Mutating a nanobody against KhpA

The target is the RNA-binding protein KhpA from the Terrabacteria group: MKELVEYLAKSLVSQPDAVVVTEEQRGETRVYRVSVHPSDTGKVIGRHGRIAKAIRSVVSAAAHRENQQVVVDIEA

The starting nanobody, numbered sequentially like the target, is: QVQLVESGGGLVQAGGSLRLSCAASGLTFSDYILGWFRQAPGKEREFVAAISLSGRTYYADSVKGRFTISRDNSKNTQYLQMNSLKPEDTAVYYCAASIFGGYGDDDGYAYWGQGTQVTVSS

Predicted complex (target, then binder):
């Protein structure tokens, strides 16, 4: 899961080496925090459909497989 | 059943202020990324504002400095404070909740309200 989120973020930004993904358990919710270079904020927070759809697919699959709520929170 | 209900819309003079509220039932807002979108007649629905789980806020360029998104988890409610309103802010405003980033992409929000009309007159 974490690796897949990391792969998607890295493939869509200009500075993939600045991408950091961490995970944390918050009660019943698994949180993946994605950090990107400030110059790439628009590439992960934009209205492009492809980025949102890819991340949504990953998060939906994780929630289903783990029978657990999963959230992806993106920081820039 | 999940229900998001917007309130606080109405008619307001240019330069005025309005506060929208969005109350949820059937889900706990503290576990979600929250957002506001708007759609004017004849235009595509557009991103207005979002607030992350950590409390970081994001705004469309057209509303930065005038609008403020916030949440009150104890009331399971989110808010959009709209100041210095302009006629071009006239739209139906929708609240929404998501489990992922991509705050400006409406395709990523799983839950939506029915919308509340905001009309700004000159």
């Amino acid at each position: 899961m974490k690796e897949l989120v990391e792969y998607l973020a890295k493939s869509l930004v200009s500075q993939p080496d600045a991408v950091v993904v961490t995970e944390e358990q918050r009660g019943e919710t698994r949180v993946y925090r994605v950090s990107v270079h400030p110059s790439d904020t628009g590439k992960v927070i934009g209205r492009h459909g492809r980025i949102a759809k890819a991340i949504r697919s990953v998060v939906s699959a994780a929630a289903h497989r783990e029978n657990q709520q999963v959230v992806v929170d993106i920081e820039a | 059943q999940v229900q998001l209900v917007e309130s606080g819309g109405g008619l307001v003079q240019a330069g005025g202020s309005l506060r929208l509220s969005c109350a949820a039932s059937g889900l706990t807002f503290s576990d979600y990324i929250l957002g506001w979108f708007r759609q004017a007649p004849g235009k595509e629905r557009e991103f207005v504002a979002a607030i992350s789980l950590s409390g970081r806020t994001y705004y469309a360029d057209s509303v930065k400095g005038r609008f403020t998104i916030s949440r009150d988890n104890s009331k399971n409610t989110q808010y959009l404070q709209m100041n210095s309103l302009k006629p071009e802010d006239t739209a139906v405003y929708y609240c929404a909740a998501s489990i992922f980033g991509g705050y400006g992409d409406d395709d990523g929000y799983a839950y939506w309200g029915q919308g509340t009309q905001v009309t700004v007159s000159s």

All structures and binding effects described here are calculated, not measured.

The first mutant is Asp31Asn/Ala110Asp. Asp31, in CDR1, grazes target Thr29, Gln69 and Val71, while Ala110, in CDR3, has no lasting contact. The predicted effect is negative. The model cannot place this mutant reliably on the target, and the two mutations cannot be judged separately.

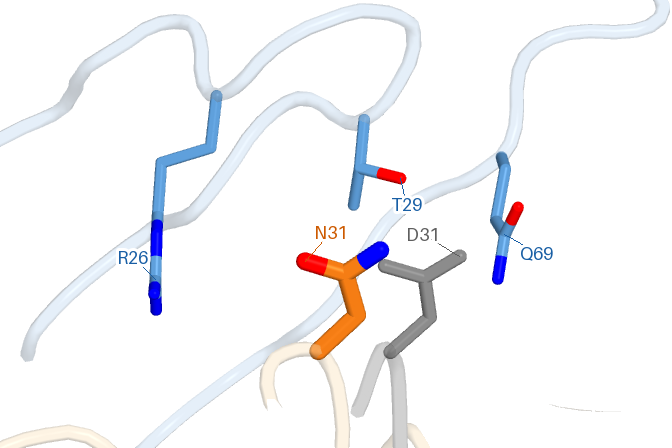
Asp31Asn near target Arg26, Thr29 and Gln69, with the old side chain gray, the new one orange and target residues blue. Each close-up shows one of several predicted models, with close polar atoms joined by dashes; the text follows the consensus of the predictions, so the two can differ.

In Ser30Glu/Gly104Asn, the original CDR1 serine brushes target Arg26, and the CDR3 glycine lies lightly against target Ile45, Gly46 and Arg47. The pair is disfavored by the calculation, and no dependable complex emerges. Losing a flexible glycine might distort the loop, but the glutamate could equally be responsible.

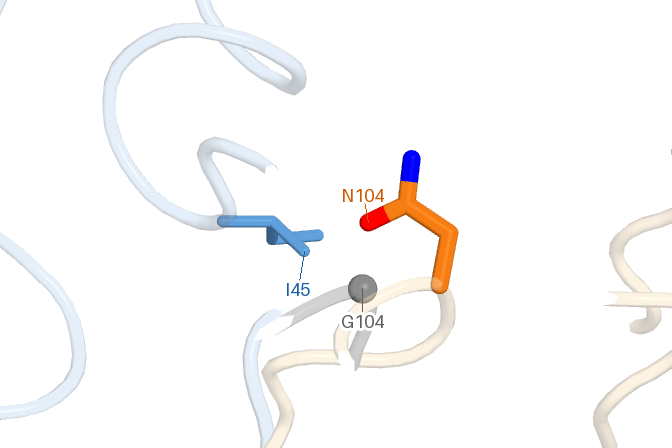
Gly104Asn beside target Ile45.

Ser52Lys changes a CDR2 residue that only just reaches target Asp73. The result is a predicted loss, with the binding geometry left uncertain. Although lysine complements the charge of aspartate, its long side chain may not fit here.

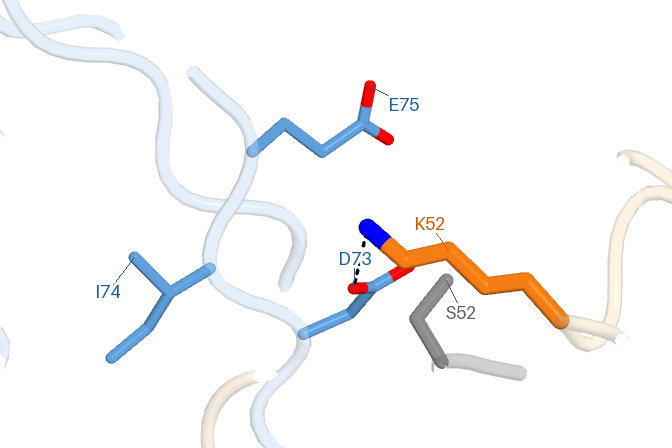
Ser52Lys with target Asp73, Ile74 and Glu75.

Ile99Thr alters a CDR3 residue that rests on target Val71 and makes a backbone-to-backbone hydrogen bond with target Val72. The calculation finds essentially no difference. Threonine, also branched at its beta carbon, preserves both interactions, suggesting that the backbone matters more than a fully nonpolar side chain. The starting design remains the running best.

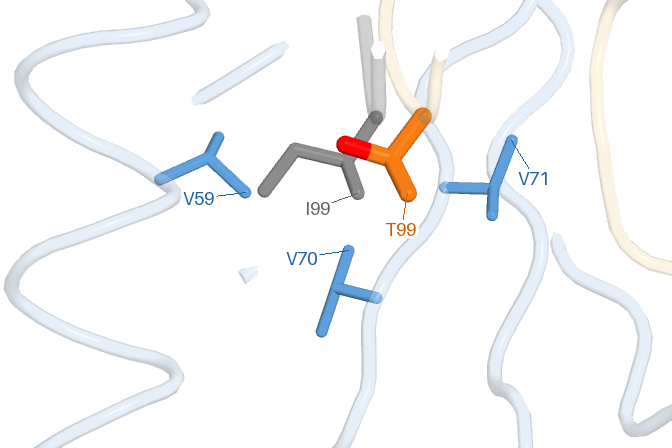
Ile99Thr with target Val59, Val70 and Val71.

Ile99Thr/Gly108Val repeats that mutation and also replaces a CDR3 glycine that skims target Arg56. This is a predicted gain, and the mutant becomes the running best. Thr99 retains its contacts, while Val108 lightly meets target Ala52 and Arg56. Binder Phe100 shifts from target Ala52 toward Val59, and binder Ser52 gains a hydrogen bond to target Glu75. Binder Glu44 loses its salt bridge to target Arg47, and binder Tyr103 leaves target Ile45. Since Ile99Thr alone was neutral, the valine probably supplies the benefit, perhaps by restricting the loop's motion.

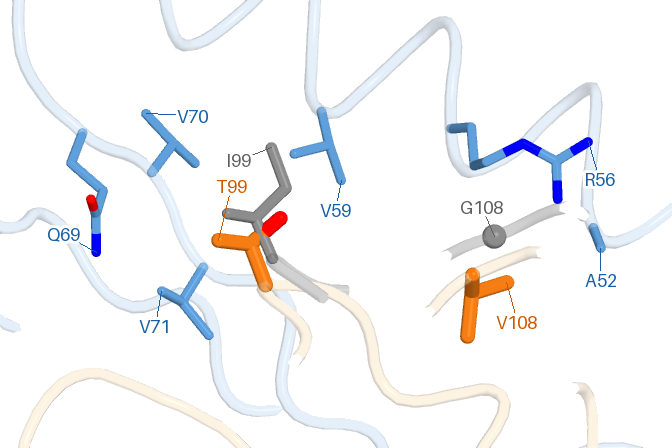
Ile99Thr/Gly108Val with target Ala52, Arg56, Val59, Gln69, Val70 and Val71.

Tyr32Ala/Phe100Leu changes two aromatic residues. Tyr32 in CDR1 hydrogen-bonds to target Gln69, and Phe100 in CDR3 nestles among target Ile55, Val59, Val72 and Ile74. The combination is computed to be unfavorable and yields no trustworthy arrangement of the chains. Leucine may underfill the hydrophobic patch and alanine cannot make the hydrogen bond, but their separate costs are unknown.

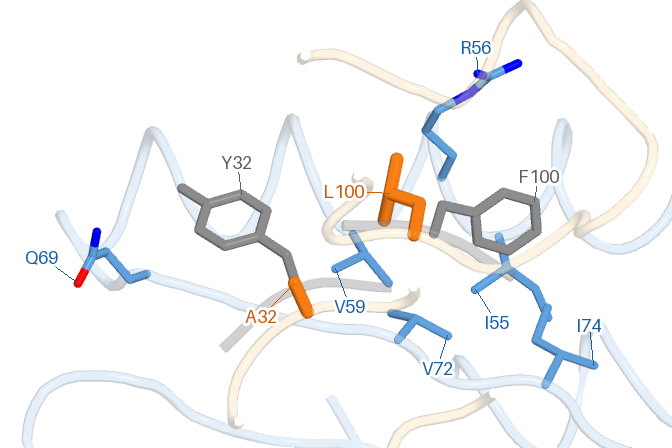
Phe100Leu and Tyr32Ala with target Ile55, Arg56, Val59, Gln69, Val72 and Ile74.

Leu53Glu acts on a CDR2 residue that lies across target Val31, Val71 and Asp73 and hydrogen-bonds to Asp73 through its backbone. The predicted effect is strongly negative, and the model no longer settles on a complex. A carboxylate is probably ill suited to covering two valines, especially beside an aspartate of like charge.

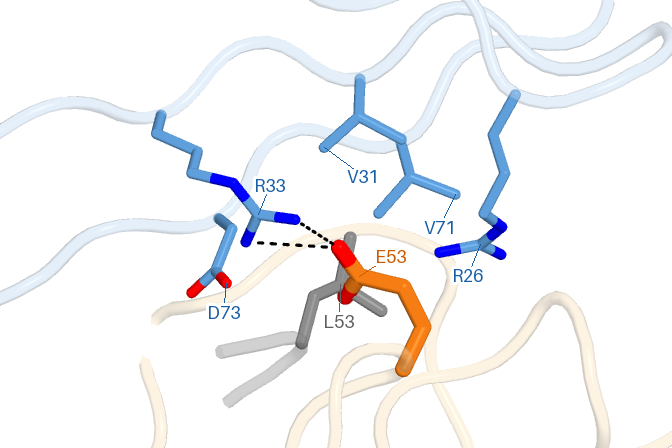
Leu53Glu with target Arg26, Val31, Arg33, Val71 and Asp73.

Tyr103Ser shortens a CDR3 residue that leans on target Ile74 and hydrogen-bonds to its backbone and to target Asp73. The calculation disfavors the change. Serine merely grazes target Val44, Ile45 and Gly46. Binder Tyr58 picks up a bond to the Ile74 backbone, but binder Ser52 and Ser54 lose theirs to target Glu75, and binder Ile33 parts from Asp73. Tyrosine seems to be needed both for its ring and for the reach it gives its hydroxyl.

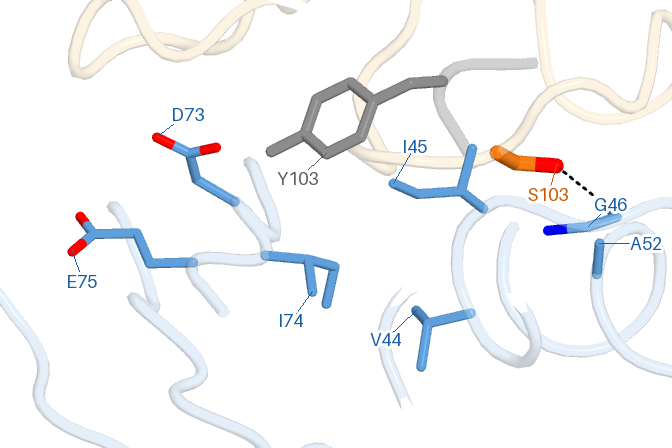
Tyr103Ser with target Val44, Ile45, Gly46, Ala52, Asp73, Ile74 and Glu75.

In Ser52Asn, the serine being replaced now touches and hydrogen-bonds to target Glu75. The predicted effect is positive, and the mutation joins the running best. Asn52 sits against target Asp73 instead. Framework Phe47 gains contact with target Ile45, while binder Arg56 loses its packing against Glu75. A compact amide may fill this space better than serine without the length of lysine.

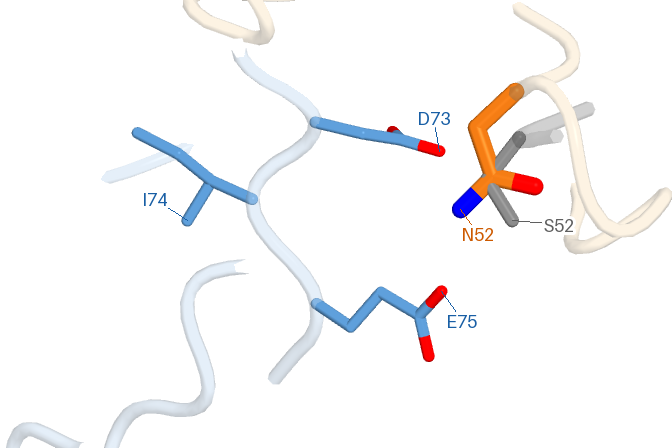
Ser52Asn with target Asp73, Ile74 and Glu75.

Leu53Val trims the leucine covering target Val31, Val71 and Asp73. A predicted loss follows. Valine keeps Val71 and the backbone bond to Asp73, but packs against target Arg26 in place of Val31 and Asp73. Binder Asp31 gains contact with target Thr29, whereas binder Ser30, Tyr32 and Phe47 each lose an interaction. In this background, the shorter side chain may seat the neighboring loops less well.

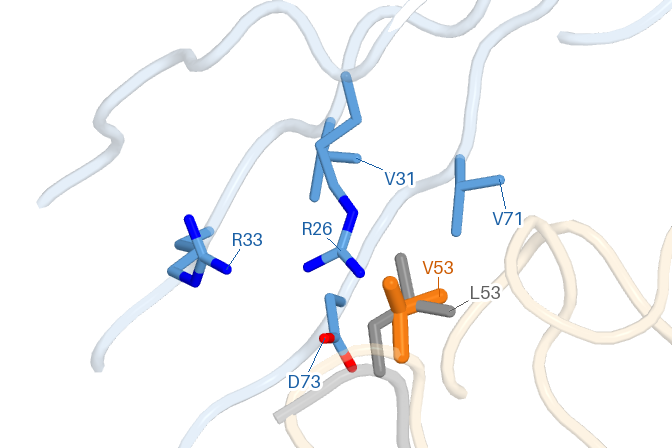
Leu53Val with target Arg26, Val31, Arg33, Val71 and Asp73.

Gly102Leu adds a side chain where CDR3 makes only glancing contact with target Val44 and His48. It is favored by the calculation and is carried forward. The leucine reaches target Leu12, His48 and Ala52, and the backbone of framework Arg45 bonds to target Arg47. Burying more nonpolar surface apparently outweighs the loss of binder Tyr32's contacts with target Gln69 and binder Asp106's salt bridge to Arg47.

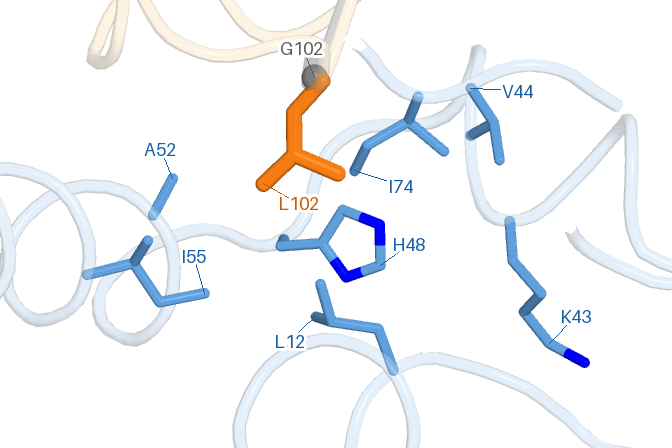
Gly102Leu with target Leu12, Lys43, Val44, His48, Ala52, Ile55 and Ile74.

Asp31Asn now appears alone, at a residue that brushes target Thr29 and Val71. The predicted effect is neutral, so the aspartate stays. Asparagine makes similarly faint contacts and also skims target Arg26. The charge seems unimportant, which casts suspicion on Ala110Asp in the first mutant, although the background has since changed.

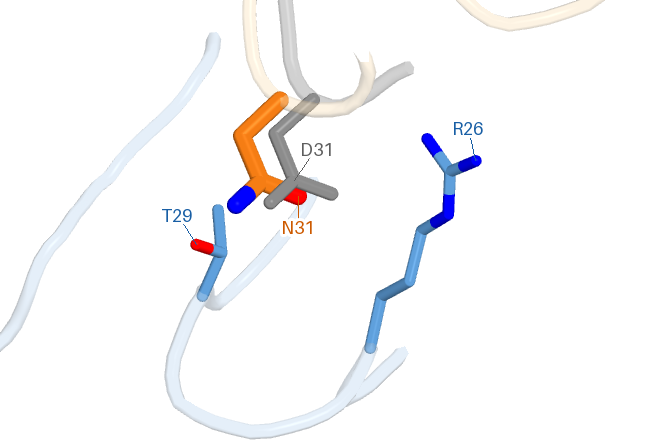
Asp31Asn with target Arg26 and Thr29.

Leu53Ile rearranges the side chain resting on target Val31 and Val71, at the position whose backbone bonds to target Asp73. The mutation is computed to be favorable and enters the running best. Isoleucine covers Val71 and Asp73 and keeps the backbone bond, while neighboring Ser54 gains hydrogen bonds to target Arg33 and Asp73. Binder Glu44, Tyr103 and Asp105 each give up a polar interaction. The new shape may let CDR2 sit more closely against the target's strands.

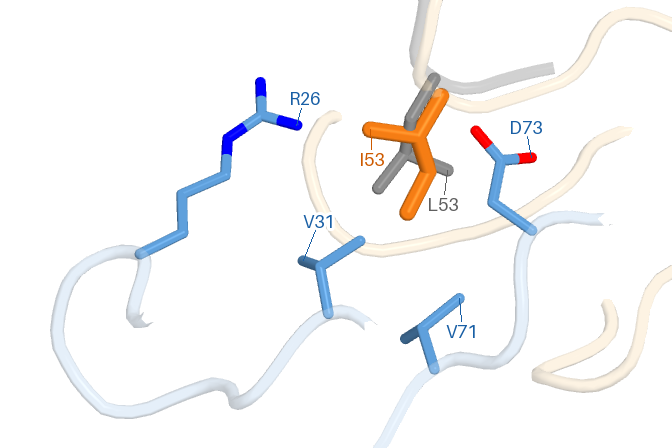
Leu53Ile with target Arg26, Val31, Val71 and Asp73.

Ile53Val/Tyr59Glu changes that isoleucine, on target Val71 and Asp73, together with a CDR2 tyrosine that scarcely reaches target Ile45. The outcome is a predicted gain, and both mutations are kept. Val53 preserves the isoleucine's contacts, and Glu59 has no persistent partner. Binder Asp31 now touches and hydrogen-bonds to target Thr29, while binder Thr99 slips off Val71. The contacts do not clearly explain the gain, and neither mutation can be credited alone. Valine was disfavored earlier, so either its effect depends on the background or Glu59 compensates for it.

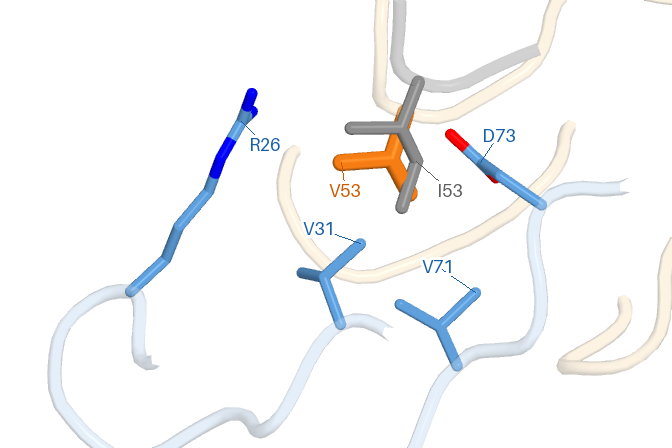
Ile53Val with target Arg26, Val31, Val71 and Asp73.

Ile33Met replaces a CDR1 residue pressed against target Val71. The calculation gives a large predicted loss and no credible placement of the nanobody. The longer, more flexible methionine may crowd a space that the branched isoleucine fits closely.

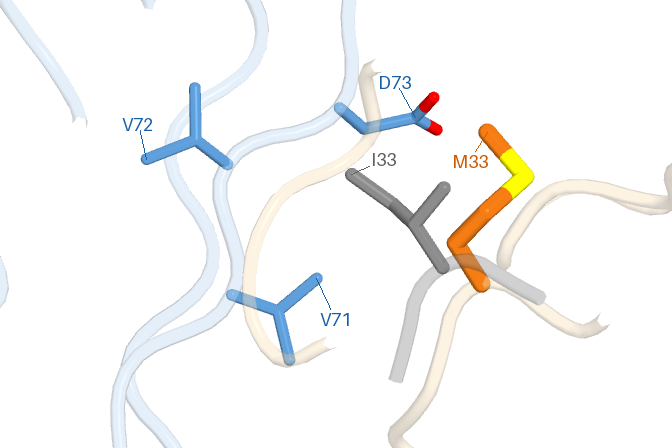
Ile33Met with target Val71, Val72 and Asp73.

Asn52Thr exchanges the asparagine lying against target Asp73. The predicted effect is negative. Threonine still touches Asp73, and binder Asp105 gains a bond to the backbone of target Gly49, but binder Ser54 loses a hydrogen bond to Asp73. Asparagine may support the CDR2 turn better than either small hydroxyl side chain.

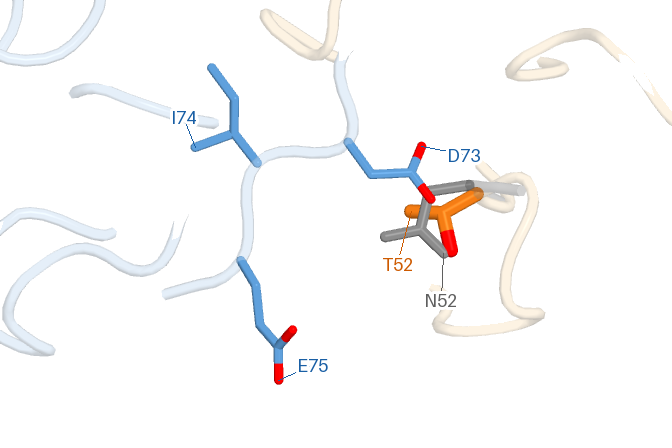
Asn52Thr with target Asp73, Ile74 and Glu75.

Asp31Asn returns in a setting where the aspartate touches and hydrogen-bonds to target Thr29. The computed outcome is practically unchanged, and the mutation is not adopted. Asparagine makes the same contacts, so an amide appears to serve as well as a carboxylate.

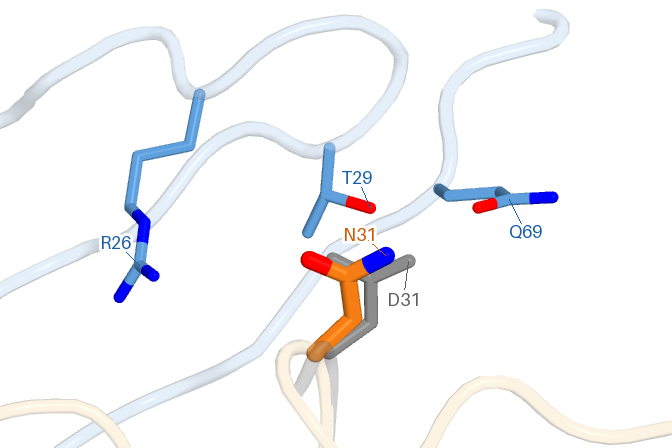
Asp31Asn with target Arg26, Thr29 and Gln69.

The best design overall carries Ser52Asn/Leu53Val/Tyr59Glu/Ile99Thr/Gly102Leu/Gly108Val. The calculation strongly favors it over the start and models its interface with confidence. Its sequence is: QVQLVESGGGLVQAGGSLRLSCAASGLTFSDYILGWFRQAPGKEREFVAAINVSGRTYEADSVKGRFTISRDNSKNTQYLQMNSLKPEDTAVYYCAASTFGLYGDDDVYAYWGQGTQVTVSS

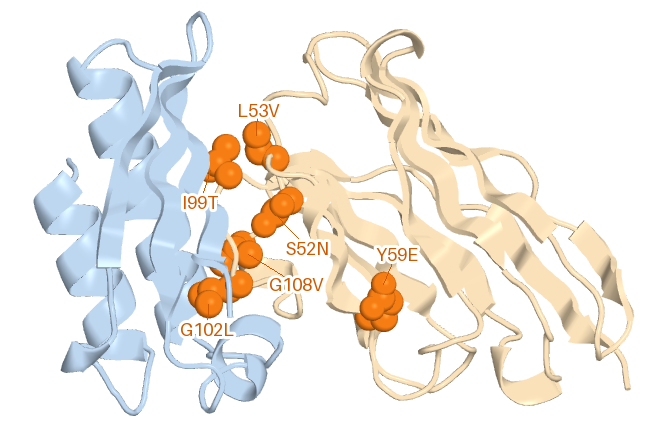
The final complex, with the target pale blue, the binder pale orange and side chains that differ from the start as orange spheres.

The predictions favor a binder that pairs with the target strand running from Val71 to Glu75 and covers the adjacent hydrophobic surface. The backbones of binder residues 99 and 101 bond to target Val72, with isoleucine or threonine acceptable at 99. Binder Phe100 sits among target Leu8, Leu12, Ile55, Val59, Val72 and Ile74, although it was never varied alone. Around it, the calculation prefers leucine at 102 toward target Leu12 and His48, tyrosine at 103 against target Ile74, and probably valine at 108 by target Ala52.

Over target Val71, the predictions favor isoleucine at binder position 33 and a branched aliphatic residue at 53, with the best size depending on context. Near target Asp73 and Glu75 they favor asparagine at 52, next to the hydrogen-bonding Ser54. Position 31 accepts aspartate or asparagine. The changes to avoid, on these predictions, are a negative charge at 53, long side chains such as methionine at 33 or lysine at 52, threonine in place of Asn52, and shrinking Tyr103 to serine.